# Editing a minibinder against Cmr5

Target, the bacterial CRISPR type III-B protein Cmr5: MINLDRIAAEASQSILNCIGTSAKRNTLQAKDLERLTANALGILQEQGLYAFFLYLLSKSGEEDEEKELEADEVASCVIMARLLSLLNQPELKHLSAAFANGWDQKPAQINKRKKELLQHVSGQISGDLRRLLMVKTLFEKALIYTRYGAKAITSSVAEGSS

Starting binder, 91 residues: SKRLDRETFLEQLEVVLEEQDVNFSEFESIINEALDVPERAKNANDKEKKEIIKELYSLYRELKERLAKSPELKEVAVSLFSFGLAIIFSH

Folding the sequences together gives this model.
């Protein structure tokens, strides 16, 4: 039996562990991750998986590797990359065959393949409704944990500075 | 080359509704309308697609309210909206 809560918690740690890492001159901050995660979670819950990816891709920046990524763009790419990578886990092979079929994307590469990612998500929506609902539930759990974790880190930093 | 498959989506949706003791025939008309509206985007420009999205959203809201008995039933409406958006942006 697959334990979705454990998998979601592990995925949230994978996202939170990106705090403080640099991509091209920008460092992921807990505050920016918290804000973007909260917004993206709301869209996922209200409008579903396709709208969720549309939102994050609108925040992920341009395909030009010479441009610096802004804070929201780093957070968006990290969220998408870690959630897609989550589906490559052996326990989720039946899900990963549908989503991670060539989509175990590193954050820096997502900007180059936005249209392809949307086309992949479209195929998944049409292919298996139960798989889609399970992926949505898994992503919701992961983002709930990520939001709370990022908030705790943000609060810790604020208290330490006073 | 994979295409959105309306027939398969409807079959799966019917199974999910029946598992929740919801009579698919009561909702068949609004569900088919929600799938028909996005098909009009085939030759639509951006302005027309925005209007089609508004129609889809209105149908989604009505379906969501009618299926509000449980969180699982609300997910059916959300999934239908996602499928409709996918049709609109697939051309």
């Amino acid at each position: 039996m697959i334990n979705l809560d454990r998998i979601a918690a592990e995925a949230s740690q994978s996202i939170l562990n990106c705090i403080g890492t640099s991509a091209k001159r920008n460092t992921l901050q807990a505050k920016d991750l918290e804000r973007l995660t909260a917004n993206a979670l709301g869209i996922l819950q209200e409008q579903g998986l396709y709208a969720f990816f549309l939102y994050l891709l609108s925040k992920s920046g341009e395909e030009d590797e010479e441009k610096e990524l802004e804070a929201d763009e780093v957070a968006s790419c990290v969220i998408m990359a870690r959630l897609l990578s989550l589906l490559n886990q052996p326990e989720l092979k039946h899900l990963s065959a549908a989503f991670a079929n060539g989509w175990d994307q590193k954050p820096a590469q997502i900007n180059k393949r936005k249209k392809e990612l949307l086309q992949h998500v479209s195929g998944q929506i049409s292919g298996d409704l139960r798989r889609l609902l399970m992926v949505k539930t898994l992503f919701e759990k992961a983002l709930i944990y990520t939001r709370y974790g990022a908030k705790a880190i943000t609060s810790s930093v604020a208290e330490g500075s006073s | 080359s994979k295409r959105l498959d309306r027939e398969t989506f409807l079959e799966q949706l019917e199974v999910v509704l029946e598992e929740q003791d919801v009579n698919f025939s009561e909702f068949e008309s609004i569900i088919n309308e929600a799938l028909d509206v996005p098909e009009r985007a085939k030759n639509a420009n951006d302005k027309e697609k925005k209007e089609i999205i508004k129609e889809l959203y209105s149908l989604y809201r009505e379906l969501k309210e009618r299926l509000a008995k449980s969180p699982e039933l609300k997910e059916v409406a959300v999934s239908l909206f996602s499928f409709g958006l996918a049709i609109i942006f697939s051309h």

The site is mostly helical, spanning target residues 44–54 and 121–140. It mixes nonpolar side chains (Y50, L129, L132) with charged ones (E46, R130, K136). All structures and binding effects here are predictions and may be mistaken. Each variant is built on the running best, initially the starting binder.

## Helix 4 and the amino terminus

Problem: Binder S82 only grazes target residues 47–50 and I125. Imagine a variant differing only by S82T. How would its predicted affinity compare?

Solution: It is much higher, and S82T is kept. T82 hydrogen-bonds to the target's L49 backbone and packs against Y50 and L132, though binder V78 loses target Q47. The added methyl probably fills space and orients the hydroxyl.

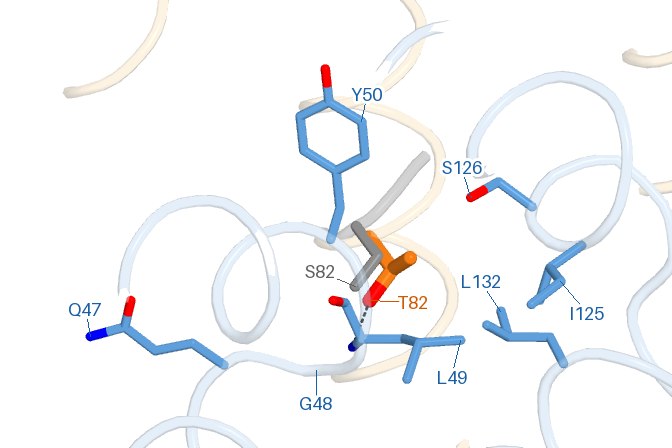
S82T beside target L49, Y50 and L132, with the old side chain gray, the new one orange and target residues blue. Throughout, dashed lines are the polar contacts of just the one model drawn; the text goes by what most predictions agree on, which may be fewer bonds.

Problem: Binder E75 forms a salt bridge with target K136 but lies near the like-charged E140. Binder F89 rests on target Y50 and L54. Determine whether predicted binding rises after E75H/F89E.

Solution: No, it falls sharply, with no reliable bound structure. Losing the bridge or putting charge on a nonpolar patch could be responsible.

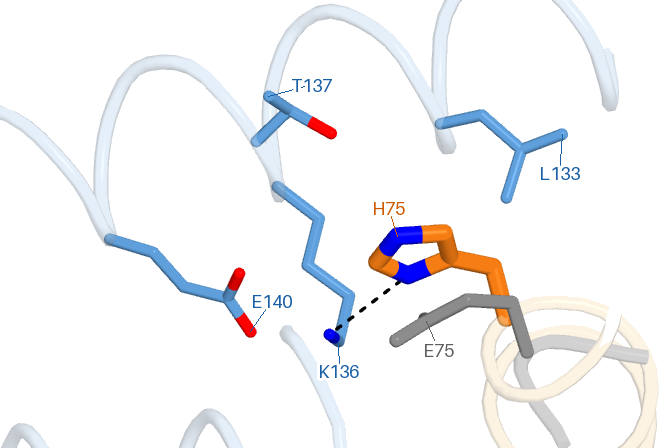
E75H near target K136 and E140.

Problem: Binder P71, in helix 4, has no lasting target contact. Would P71K be a stronger or weaker candidate?

Solution: Stronger, the prediction suggests, and P71K is kept. Lysine makes no lasting contact either, so contacts do not explain the gain.

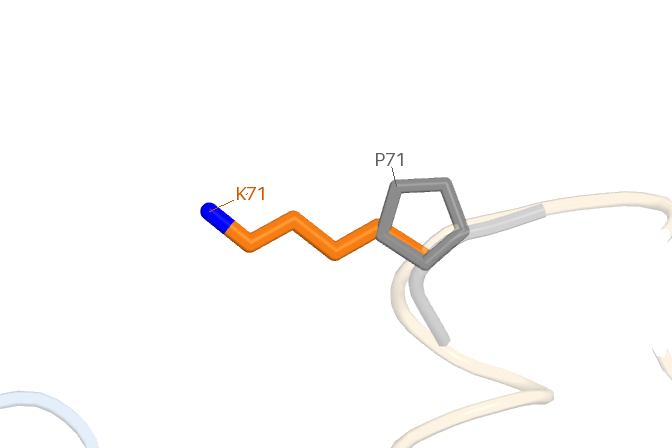
P71K, with no target residue close enough to draw.

Problem: Binder loop residue L4 touches target S122 and S126, and binder L85 touches target Y50 and A51. Is it correct to say that L4H/L85M outperforms the running best?

Solution: No, predicted binding is on par, and neither edit is kept. H4 loses steady contact, M85 retains only target Y50, and binder T82 loses Y50. Methionine may preserve enough nonpolar packing.

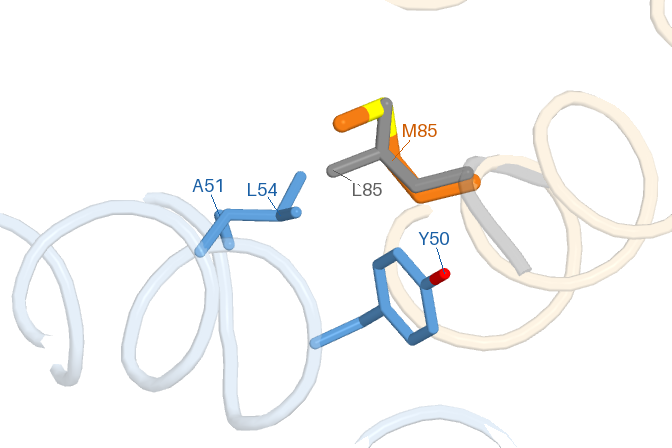
L85M beside target Y50, A51 and L54.

Problem: The binder's terminal S1 makes no steady target contact. How would predicted affinity compare with S1K?

Solution: It is roughly unchanged, and S1 stays. K1 also remains free of the target, which likely explains the indifference.

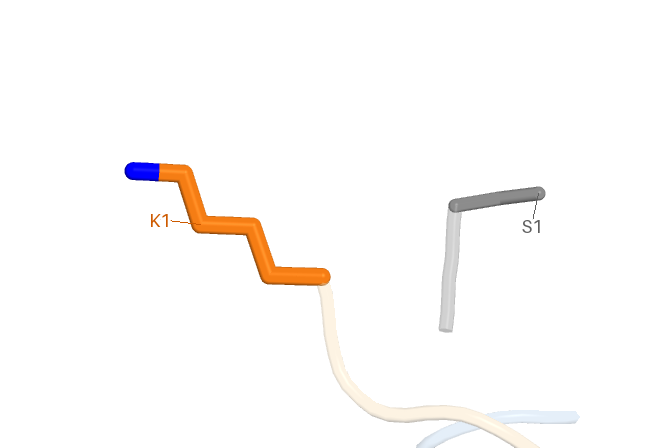
S1K, with the old binder overlaid on the new pose and no target residue close enough to draw.

Problem: Binder S79, in helix 4, brushes target L129, L132 and L133. Does predicted binding rise after S79F?

Solution: No, it drops steeply. F79 packs against all three leucines, but binder L13 loses target L129 and binder V78 loses target K136. The ring may wedge neighboring contacts apart.

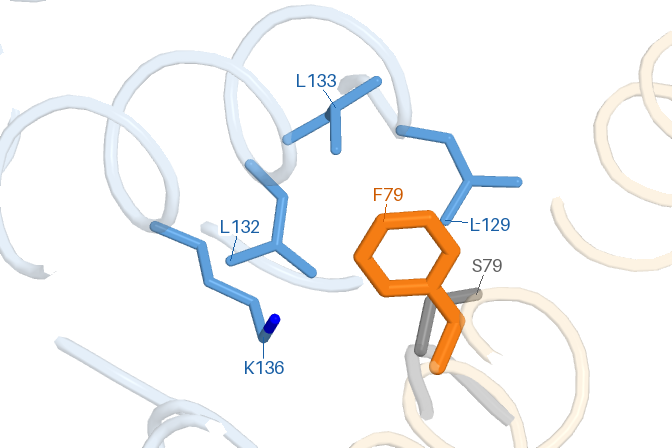
S79F among target L129, L132 and L133.

## Helices 3 and 4 around target E46 and Y50

Problem: Binder Y57, in helix 3, hydrogen-bonds to target E46. Would Y57H be a stronger or weaker candidate?

Solution: Weaker, by prediction. H57 merely skims target Q47, probably being too short to reach the carboxylate.

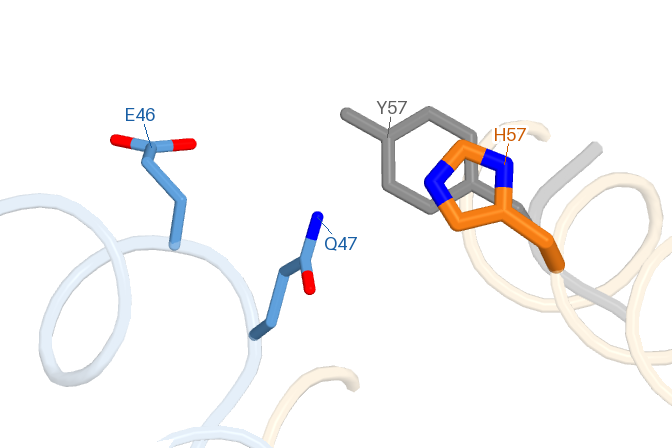
Y57H near target E46 and Q47.

Problem: Binder R61 forms a salt bridge with target E46, while binder L85 lies against target Y50 and A51. Does R61Q/L85D outperform the running best?

Solution: No, it is predicted to underperform badly, without a dependable pose. It both removes a charge pair and puts an acid on a nonpolar surface, so blame cannot be assigned.

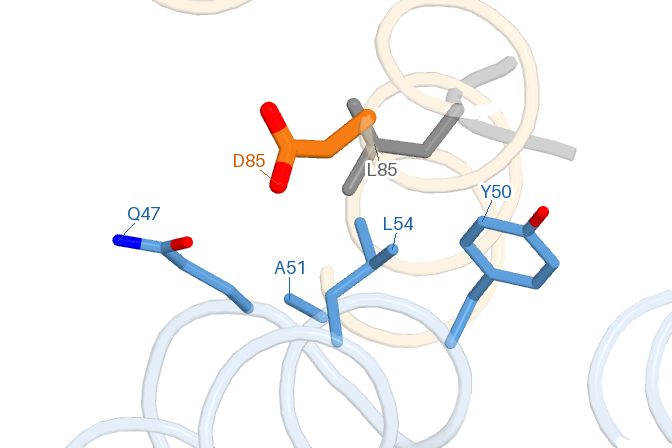
L85D near target Y50 and A51, with the variant overlaid on the earlier design's pose.

Problem: Binder K64, in helix 3, also pairs with target E46. Imagine changing only this, by K64R. How would predicted affinity compare?

Solution: It is comparable, and K64 stays. Arginine retains the salt bridge, so either positive side chain appears to serve.

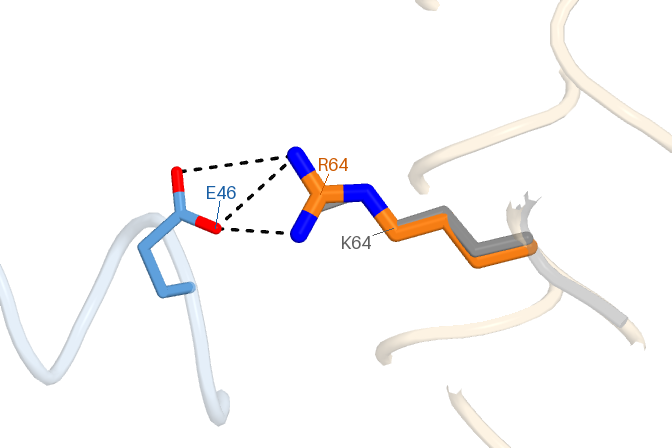
K64R beside target E46.

Problem: Binder E75 pairs with target K136, and binder F89 covers target Y50 and L54. Determine whether predicted binding rises after E75V/F89L.

Solution: No, it falls heavily, and the docking becomes uncertain. Valine cannot form the bridge and leucine lacks the ring; either loss might matter.

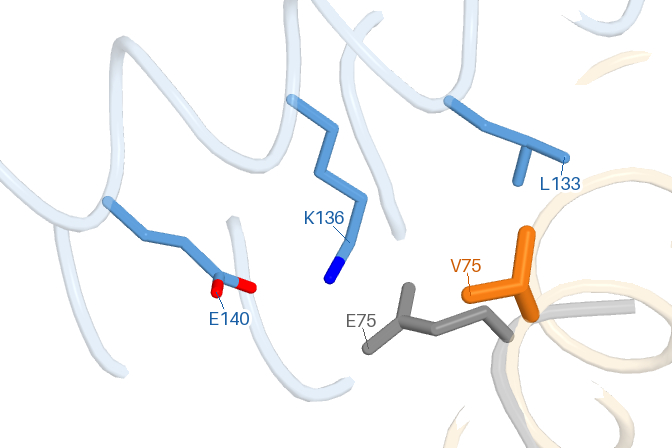
E75V near target K136 and E140, with the variant overlaid on the earlier design's pose.

Problem: Binder F89 again starts against target Y50 and L54. Would F89Y be a stronger or weaker candidate?

Solution: Neither; it is predicted to be equivalent, and F89 stays. Y89 keeps both contacts, presumably because it keeps the ring.

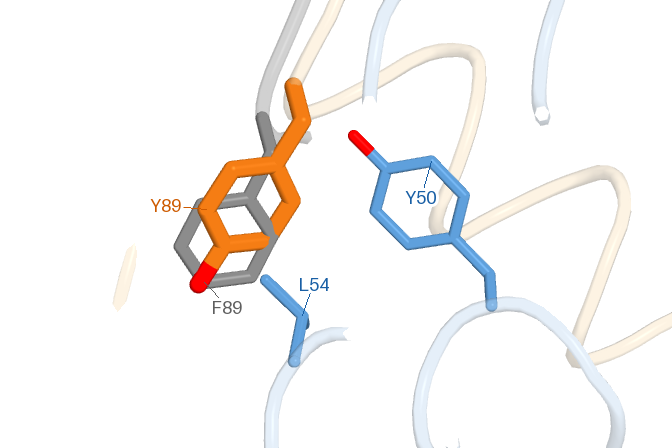
F89Y beside target Y50 and L54.

## Helices 1 and 4 around target residues 122–130

Problem: Binder F9, in helix 1, lightly touches target L129. Is it correct to say that F9V outperforms the running best?

Solution: No, predicted binding is far weaker. V9 has no steady contact, binder F83 picks up target L129 and L132, and binder E19 loses its bridge to target R130. The large ring may have held helix 1 in position.

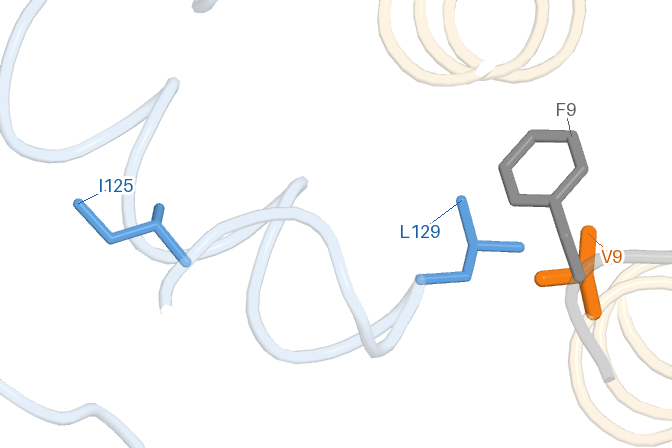
F9V near target I125 and L129.

Problem: Binder T8 has no lasting target contact, while binder F83 leans on target I125 and S126. How would predicted affinity compare with T8Q/F83L?

Solution: It is lower. Q8 grazes target G127 and binder Q12 gains a hydrogen bond to target D128, but L83 retains only S126. Reduced packing is a plausible cause, though neither edit is tested alone.

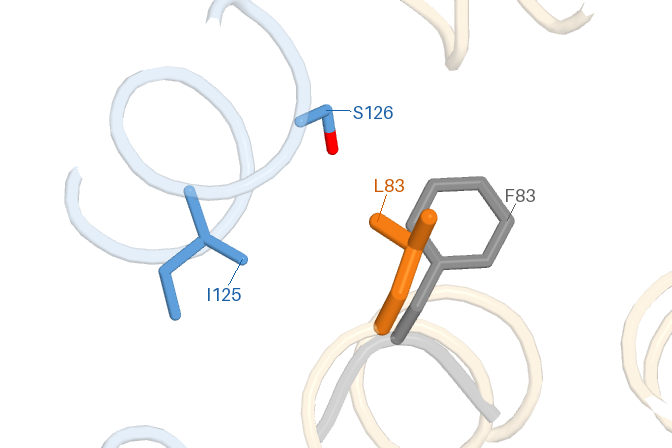
F83L beside target I125 and S126.

Problem: Binder K64 pairs with target E46, and binder A86 sits against target Y50 and S122. Determine whether predicted binding rises after K64R/A86Q.

Solution: Yes, it rises, and both edits are kept. R64 holds the bridge, while Q86 keeps alanine's contacts and hydrogen-bonds to target S126. Binder L4 and F83 lose S126, and L4 gains target G127 and D128. Since K64R alone changes little, the gain likely comes from glutamine's amide reaching the serine.

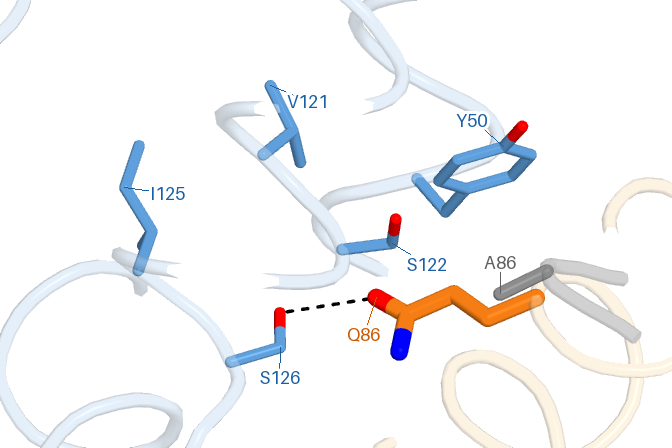
A86Q among target Y50, S122 and S126.

## Contacts with target L49 and E46

Problem: Binder T82 hydrogen-bonds to the target's L49 backbone and touches its L132. Would T82I be a stronger or weaker candidate?

Solution: Much weaker in the prediction, with no trustworthy pose. Isoleucine is branched like threonine but larger and without a hydroxyl, so it probably crowds the site and leaves the backbone unpaired.

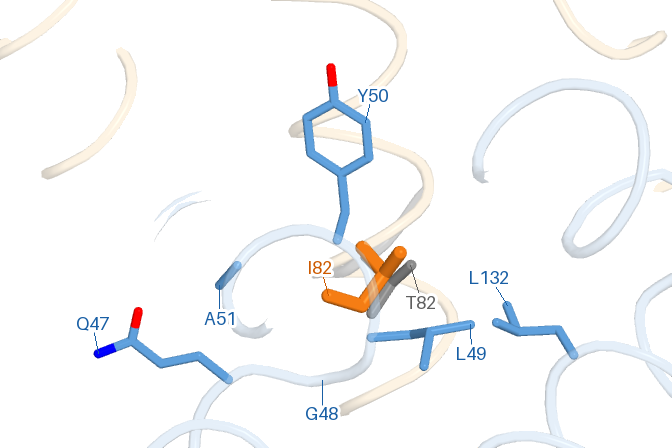
T82I near target L49, Y50 and L132, with the variant overlaid on the earlier design's pose.

Problem: Binder R64 forms a salt bridge with target E46. Does R64E outperform the running best?

Solution: No, it is predicted to do far worse, and no clear bound arrangement emerges. Lysine and arginine both complement target E46, whereas glutamate presumably repels it.

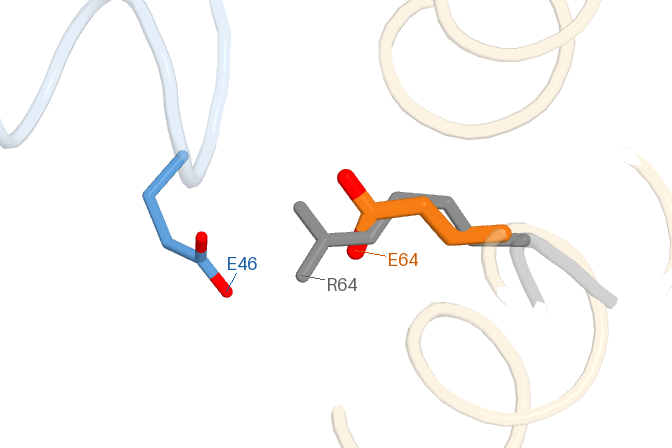
R64E near target E46, with the variant overlaid on the earlier design's pose.

## The whole interface

The overall best carries K64R/P71K/S82T/A86Q. It is predicted to bind far better than the start, with a confidently modelled interface.

Final binder: SKRLDRETFLEQLEVVLEEQDVNFSEFESIINEALDVPERAKNANDKEKKEIIKELYSLYRELRERLAKSKELKEVAVSLFTFGLQIIFSH

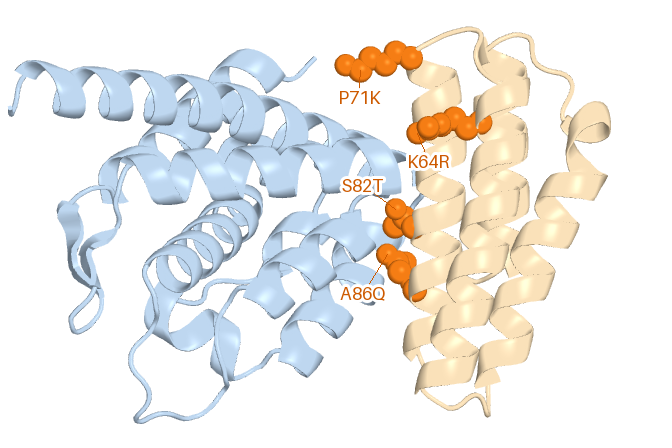
The final complex, with the target pale blue, the binder pale orange and side chains that differ from the start as orange spheres.

The predictions favor threonine at binder position 82, small enough to fit and able to bond to the target's L49 backbone. Around target Y50, they favor leucine or methionine at binder 85 and an aromatic ring at 89, with glutamine at 86 reaching target S126. Target E46 is best met by binder Y57, R61 and a positive residue at 64. Binder E19 and E75 complement target R130 and K136, while binder Q12, L13 and V16 cover target L129. Lysine is preferred over proline at binder 71, despite making no steady contact.

The predictions disfavor a bulky ring at binder 79, isoleucine at 82, an acid at 64, histidine at 57 and shrinking F9 to valine. Evidence for keeping binder R61, E75 and F83, and for avoiding acids at 85 and 89, is less certain because it comes from paired edits.